# Fitting a nanobody to a carrier domain

How does a binder grip a surface where oily side chains lie among small polar ones? It must cover the nonpolar atoms closely without stranding groups that would otherwise hydrogen-bond to water. That is the problem posed by a site of helices and loops on a carrier domain-containing protein from Bacillota.

Target sequence: MKELMEILEDLLPGIPLEGRTDLVESGDLDSMTILNLISDISDEFDVEIPVSEVVPENFQSPEAIMALIEKLQ

Starting nanobody: QVQLVESGGGLVQAGDSLRLSCAASGRTDSIIIWGWFRQAPGKERERVASINFFLRTTDYADSVKGRFTISRDNAKRTLYLQMNTLKPEDTAVYYCAALALDIATYWGQGTQVTVSS

All structures and outcomes here are computed predictions, not measurements. Each candidate is made from, and compared with, the incumbent, the best design so far. Numbering is sequential along each chain rather than by an antibody scheme, and residues are the binder's unless marked as the target's.

## The CDR loops and the nonpolar surface

Problem: L101 in CDR3 rests against target V51 and V54. Does L101P damage the interface?

Solution: Yes, predicted binding suffers, and no reliable complex emerges. Proline probably removes useful nonpolar reach and constrains the loop.

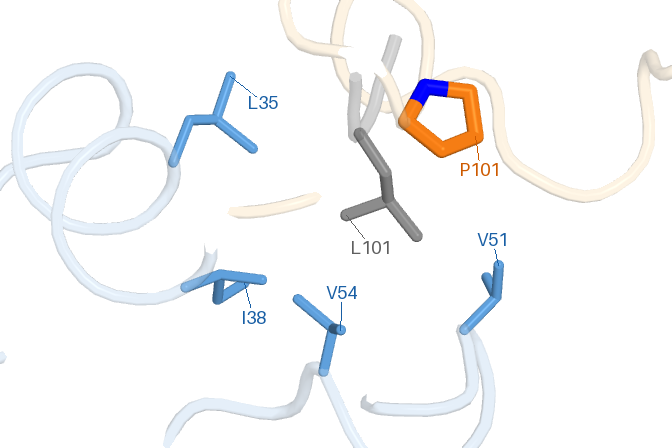
L101P laid onto the earlier pose near target V51 and V54, with the old side chain gray, the new one orange and target residues blue. In every panel, a dashed line is a polar contact in that particular model; the text follows the consensus of the predictions, so the two can differ.

Problem: F54 in CDR2 nestles among target V24, I34, V54, V55, P56 and F59, while L99 in CDR3 meets target L35. Do F54A and L99M together make a weaker binder?

Solution: Yes, a weaker one is predicted, with no dependable pose. Alanine may leave the pocket empty, though the two mutations' effects cannot be separated.

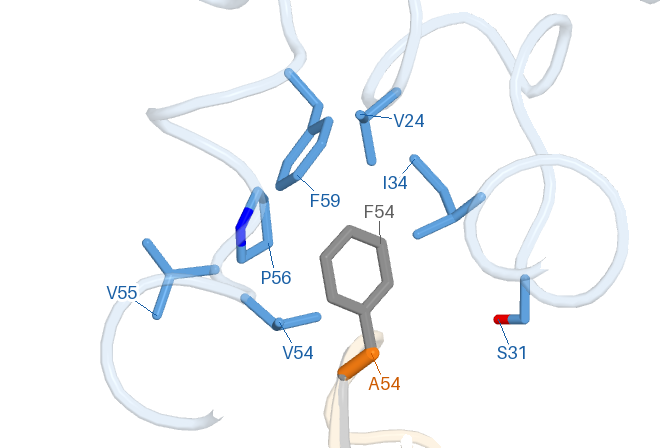
F54A laid onto the earlier pose near target I34, V54 and F59.

Problem: What happens to affinity when F54T alone replaces the ring in that pocket?

Solution: Predicted affinity falls, and the binder's placement becomes uncertain. Threonine is probably too small and polar for these surroundings.

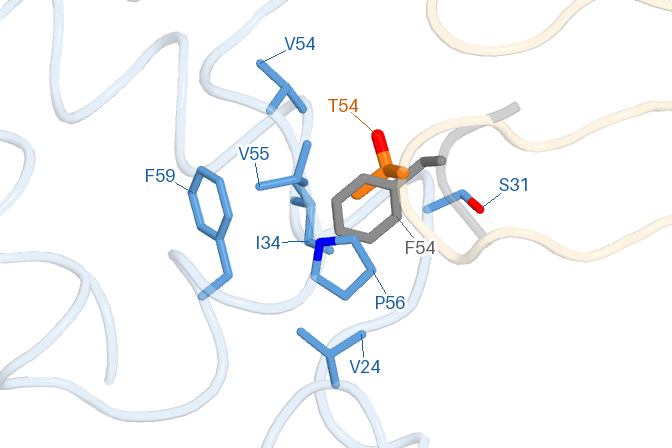
F54T among target V24, I34, V54 and F59.

Problem: S30 in CDR1 grazes target V51, and A100 in CDR3 grazes target L35. Do S30M and A100W harm the interface?

Solution: Yes, binding likely suffers, and no convincing arrangement is found. The added bulk may not fit, but either mutation could be responsible.

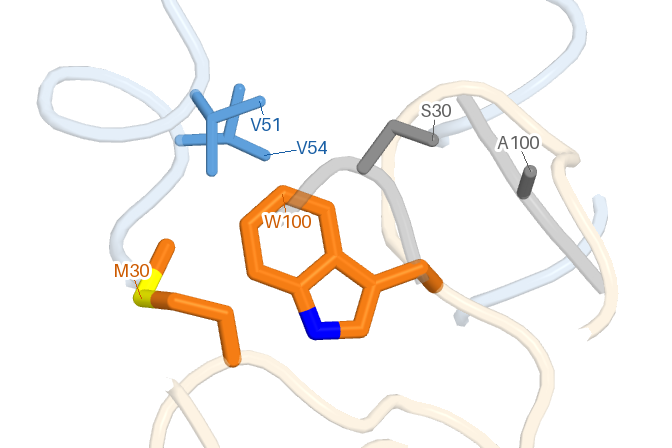
A100W and S30M with target V51 and V54.

Problem: In CDR2, N52 hydrogen-bonds to target S31, and L55 brushes target V24 and S31. Do N52T and L55Y weaken the binder?

Solution: Yes, it is predicted to be weaker, and its position is unresolved. Threonine might miss the hydrogen bond, or tyrosine might crowd its neighbours.

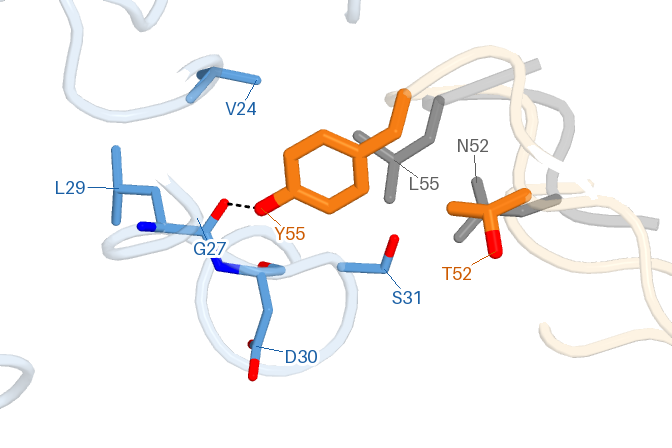
L55Y and N52T near target V24, D30 and S31.

Problem: L101 still lies against target V51 and V54. What does L101I do to affinity?

Solution: Predicted affinity rises, and this candidate becomes the incumbent. I101 meets target I38 and V51, while I103 gains contact with target N36. Branching nearer the backbone may suit this nonpolar patch.

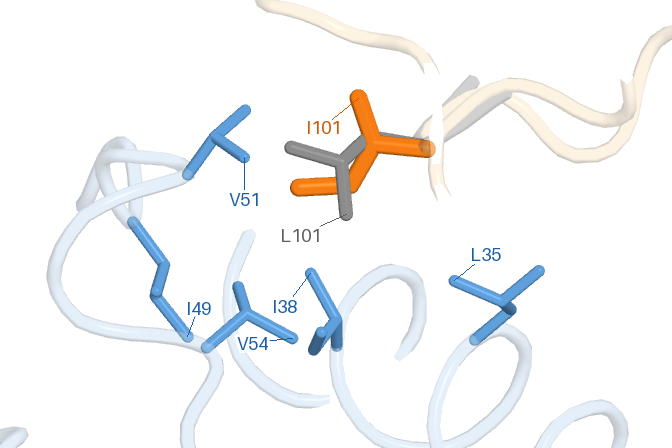
L101I near target I38, V51 and V54.

## The polar contacts and the pocket

Problem: R56 in CDR2 forms a salt bridge with target E57. Does R56D damage the interface?

Solution: Yes, binding likely suffers. D56 finds no lasting partner, and its negative charge may repel the glutamate that arginine attracts.

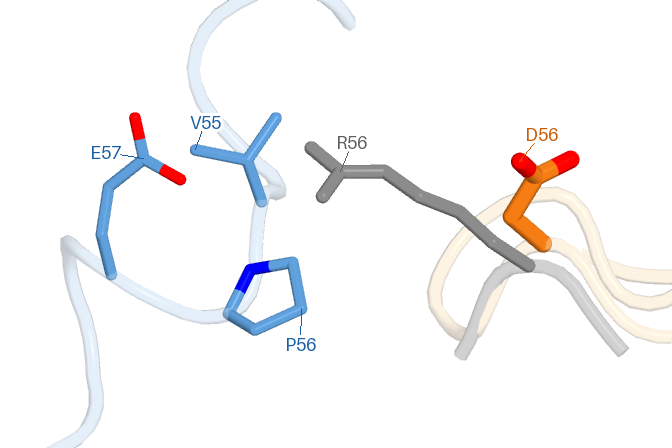
R56D beside target V55, P56 and E57.

Problem: D29 in CDR1 skims target V51, and I103 in CDR3 lies against target M32, L35 and N36. Do D29E and I103R make a weaker binder?

Solution: Not weaker; predicted stronger, in fact, and both mutations carry forward. E29 remains peripheral, whereas R103 contacts target L35 and N36 and hydrogen-bonds to target N36 and S39. Those bonds are a plausible explanation, although this pair does not isolate them.

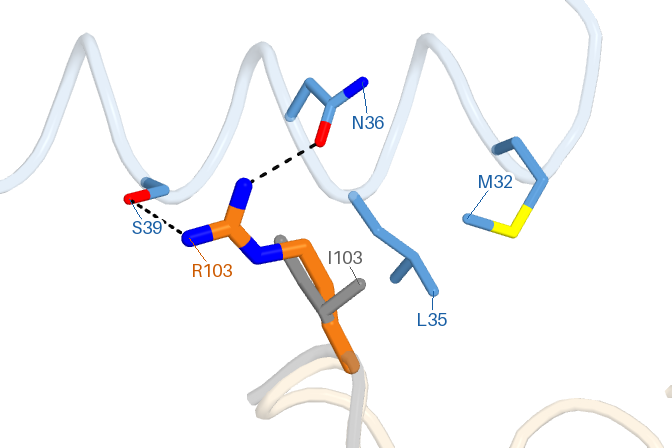
I103R beside target M32, L35, N36 and S39.

Problem: F54 fills the pocket that includes target V24, I34 and F59. What happens to affinity with F54I?

Solution: Predicted affinity falls sharply. I54 reaches only target S31, I34 and V54, and R103 loses its packing against target N36. Isoleucine's shape seems to fit poorly, despite being nonpolar.

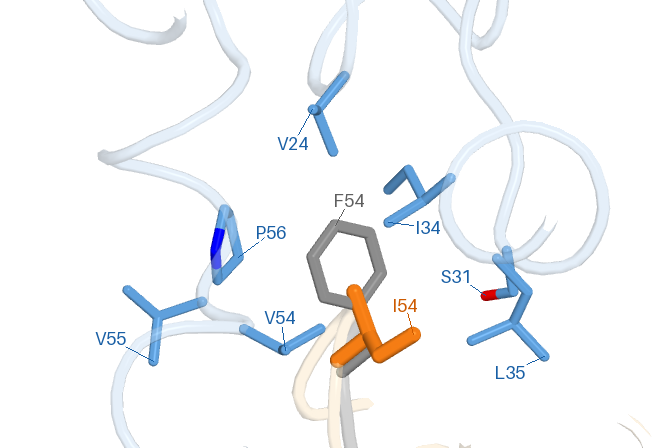
F54I near target S31, I34 and V54.

Problem: S30 only just reaches target V51. Does S30T hurt the interface?

Solution: No, binding likely holds, and the incumbent stays. T30 makes the same faint contact, so its extra methyl group apparently adds little.

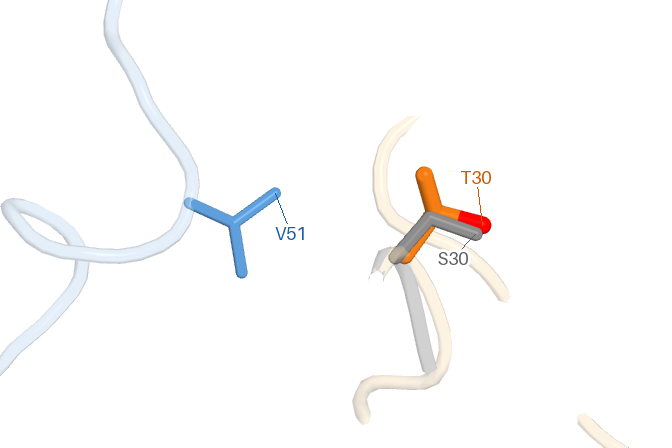
S30T beside target V51.

## Along the target helix

Problem: R103 leans on target L35 and N36 and hydrogen-bonds to target N36 and S39. Does R103S weaken the binder?

Solution: Yes, it is predicted to be weaker. S103 merely brushes target L35, and is presumably too short to reach the polar partners.

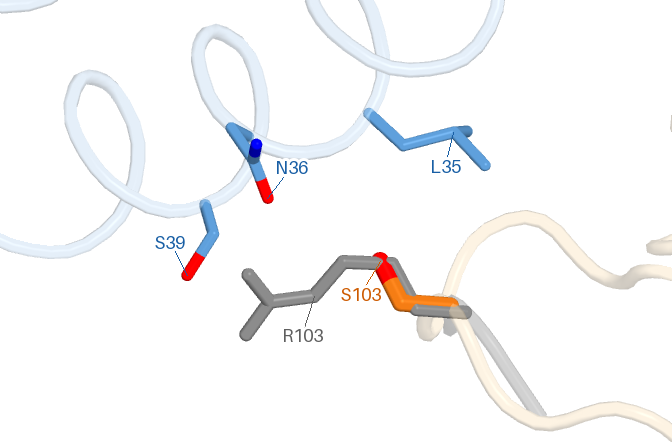
R103S near target L35, N36 and S39.

Problem: N52 hydrogen-bonds to target S31. How does affinity respond to N52D?

Solution: Predicted affinity rises, and D52 joins the incumbent. The partner is unchanged, so contacts alone do not explain the gain. A charged carboxylate may accept a stronger hydrogen bond from the serine.

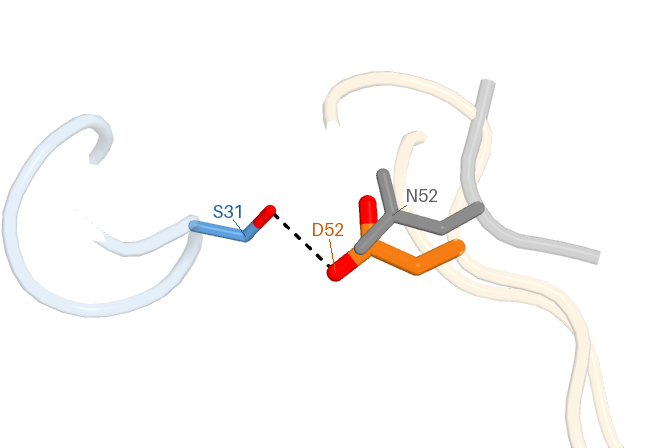
N52D beside target S31.

Problem: L99 now sits against target M32 and L35. Does L99F damage the interface?

Solution: Yes, binding likely suffers. F99 keeps only target M32, and R103 loses its bond to target S39. The larger ring may shift CDR3 on the helix.

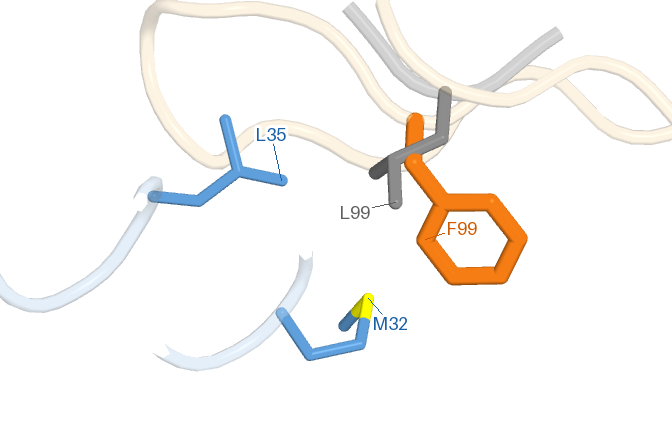
L99F beside target M32 and L35.

Problem: R103 touches target L35 and bonds to target N36 and S39. Does R103Y make a weaker binder?

Solution: Yes, weaker binding is expected. Y103 covers target M32, L35 and N36 but hydrogen-bonds only to the last. Broader packing apparently cannot replace arginine's flexible, positively charged chain.

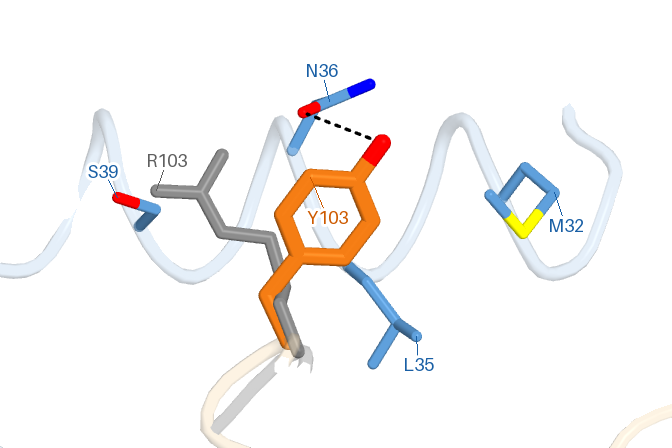
R103Y near target M32, L35, N36 and S39.

## The pocket and its neighbours

Problem: F54 occupies its pocket, now also touching target S31, and R103 bridges target N36 and S39. What happens to affinity with F54M and R103K?

Solution: Predicted affinity drops steeply. M54 touches target S31, I34, L35 and V54, leaving much of the pocket uncovered. K103 retains target L35 and the bond to target N36, but not that to target S39. From this pair alone, either mutation could be at fault.

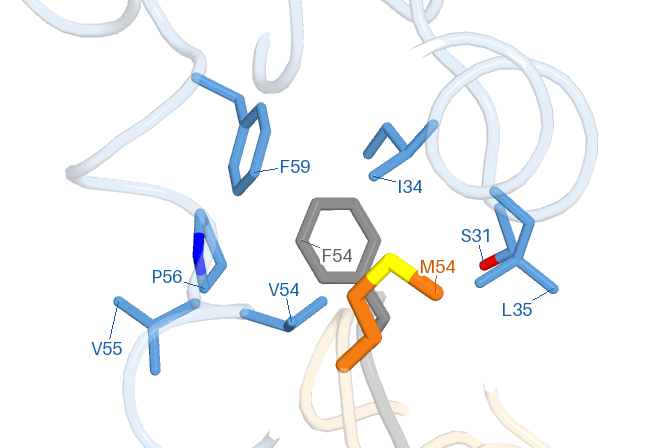
F54M near target S31, I34, L35 and V54.

Problem: F54 contacts target V24, S31, I34, V54, V55, P56 and F59. Does F54L harm the interface?

Solution: No, binding likely holds, though the incumbent keeps F54. L54 meets only target I34 and V54, and I101 loses target I38. The contacts do not explain why leucine is tolerated when isoleucine is not; where the side chain branches may matter.

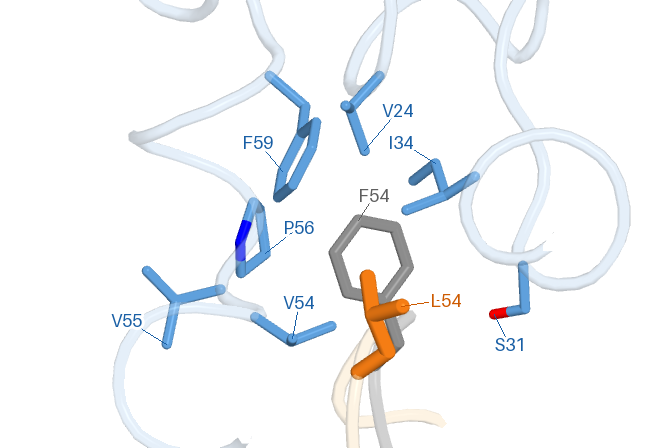
F54L among target V24, I34, V54 and F59.

Problem: R103 bonds to target N36 and S39. Does R103K alone weaken the binder?

Solution: Not weaker, just about equivalent in prediction, so R103 stays. K103 lies along target L35, N36 and S39, hydrogen-bonding only to the asparagine. A long, positive side chain seems sufficient, which points to F54M as the main cause of the earlier pair's steep drop.

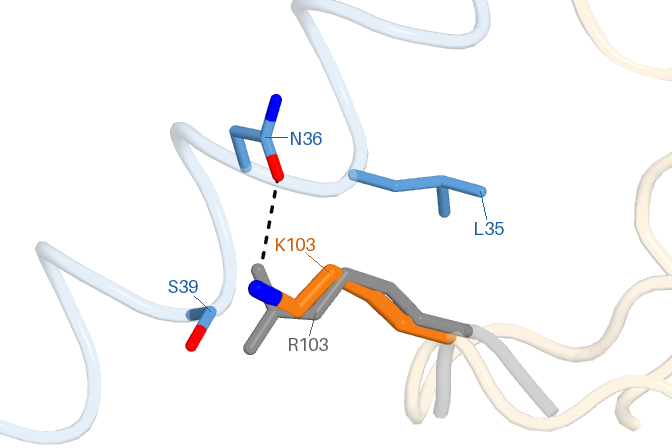
R103K beside target L35, N36 and S39.

Problem: L55 lightly touches target V24, L29 and S31. What does L55F do to affinity?

Solution: Predicted affinity falls. F55 presses against target V24, D30 and S31, while F54 loses target S31. The new ring may gain its contacts at its neighbour's expense.

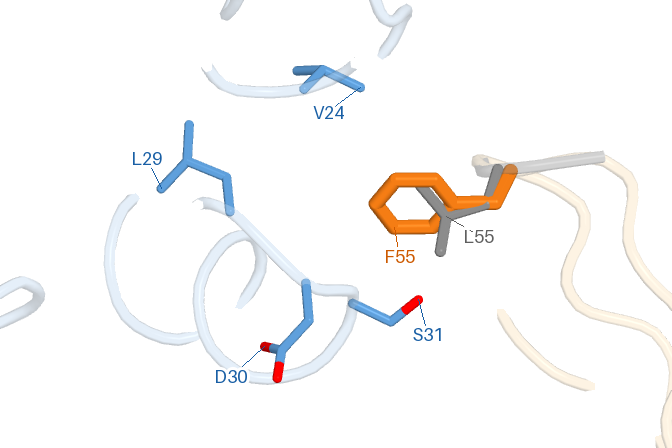
L55F near target V24, L29, D30 and S31.

## The whole interface

The best design carries D29E, N52D, L101I and I103R. It is predicted to bind far better than the start, with a confidently modelled interface.

Final sequence: QVQLVESGGGLVQAGDSLRLSCAASGRTESIIIWGWFRQAPGKERERVASIDFFLRTTDYADSVKGRFTISRDNAKRTLYLQMNTLKPEDTAVYYCAALAIDRATYWGQGTQVTVSS

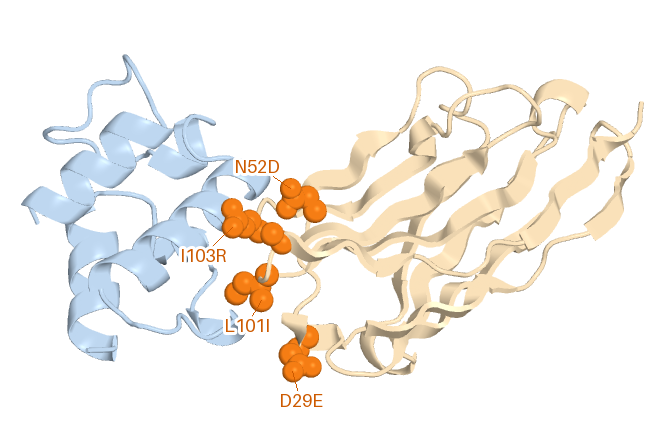
The final complex, with the target pale blue, the binder pale orange and side chains that differ from the start as orange spheres.

The predictions favor a carefully shaped nonpolar core: phenylalanine or leucine at binder position 54, leucine at 99 against target M32 and L35, and isoleucine at 101 against target I38, V51 and V54. Around it they favor aspartate at 52 for target S31, arginine at 56 near target E57, and arginine or lysine at 103 for target N36 and S39.

They disfavor threonine and isoleucine at binder position 54, and probably alanine and methionine too. They also argue against proline at 101, aspartate at 56, serine or tyrosine at 103, and phenylalanine at 55 or 99.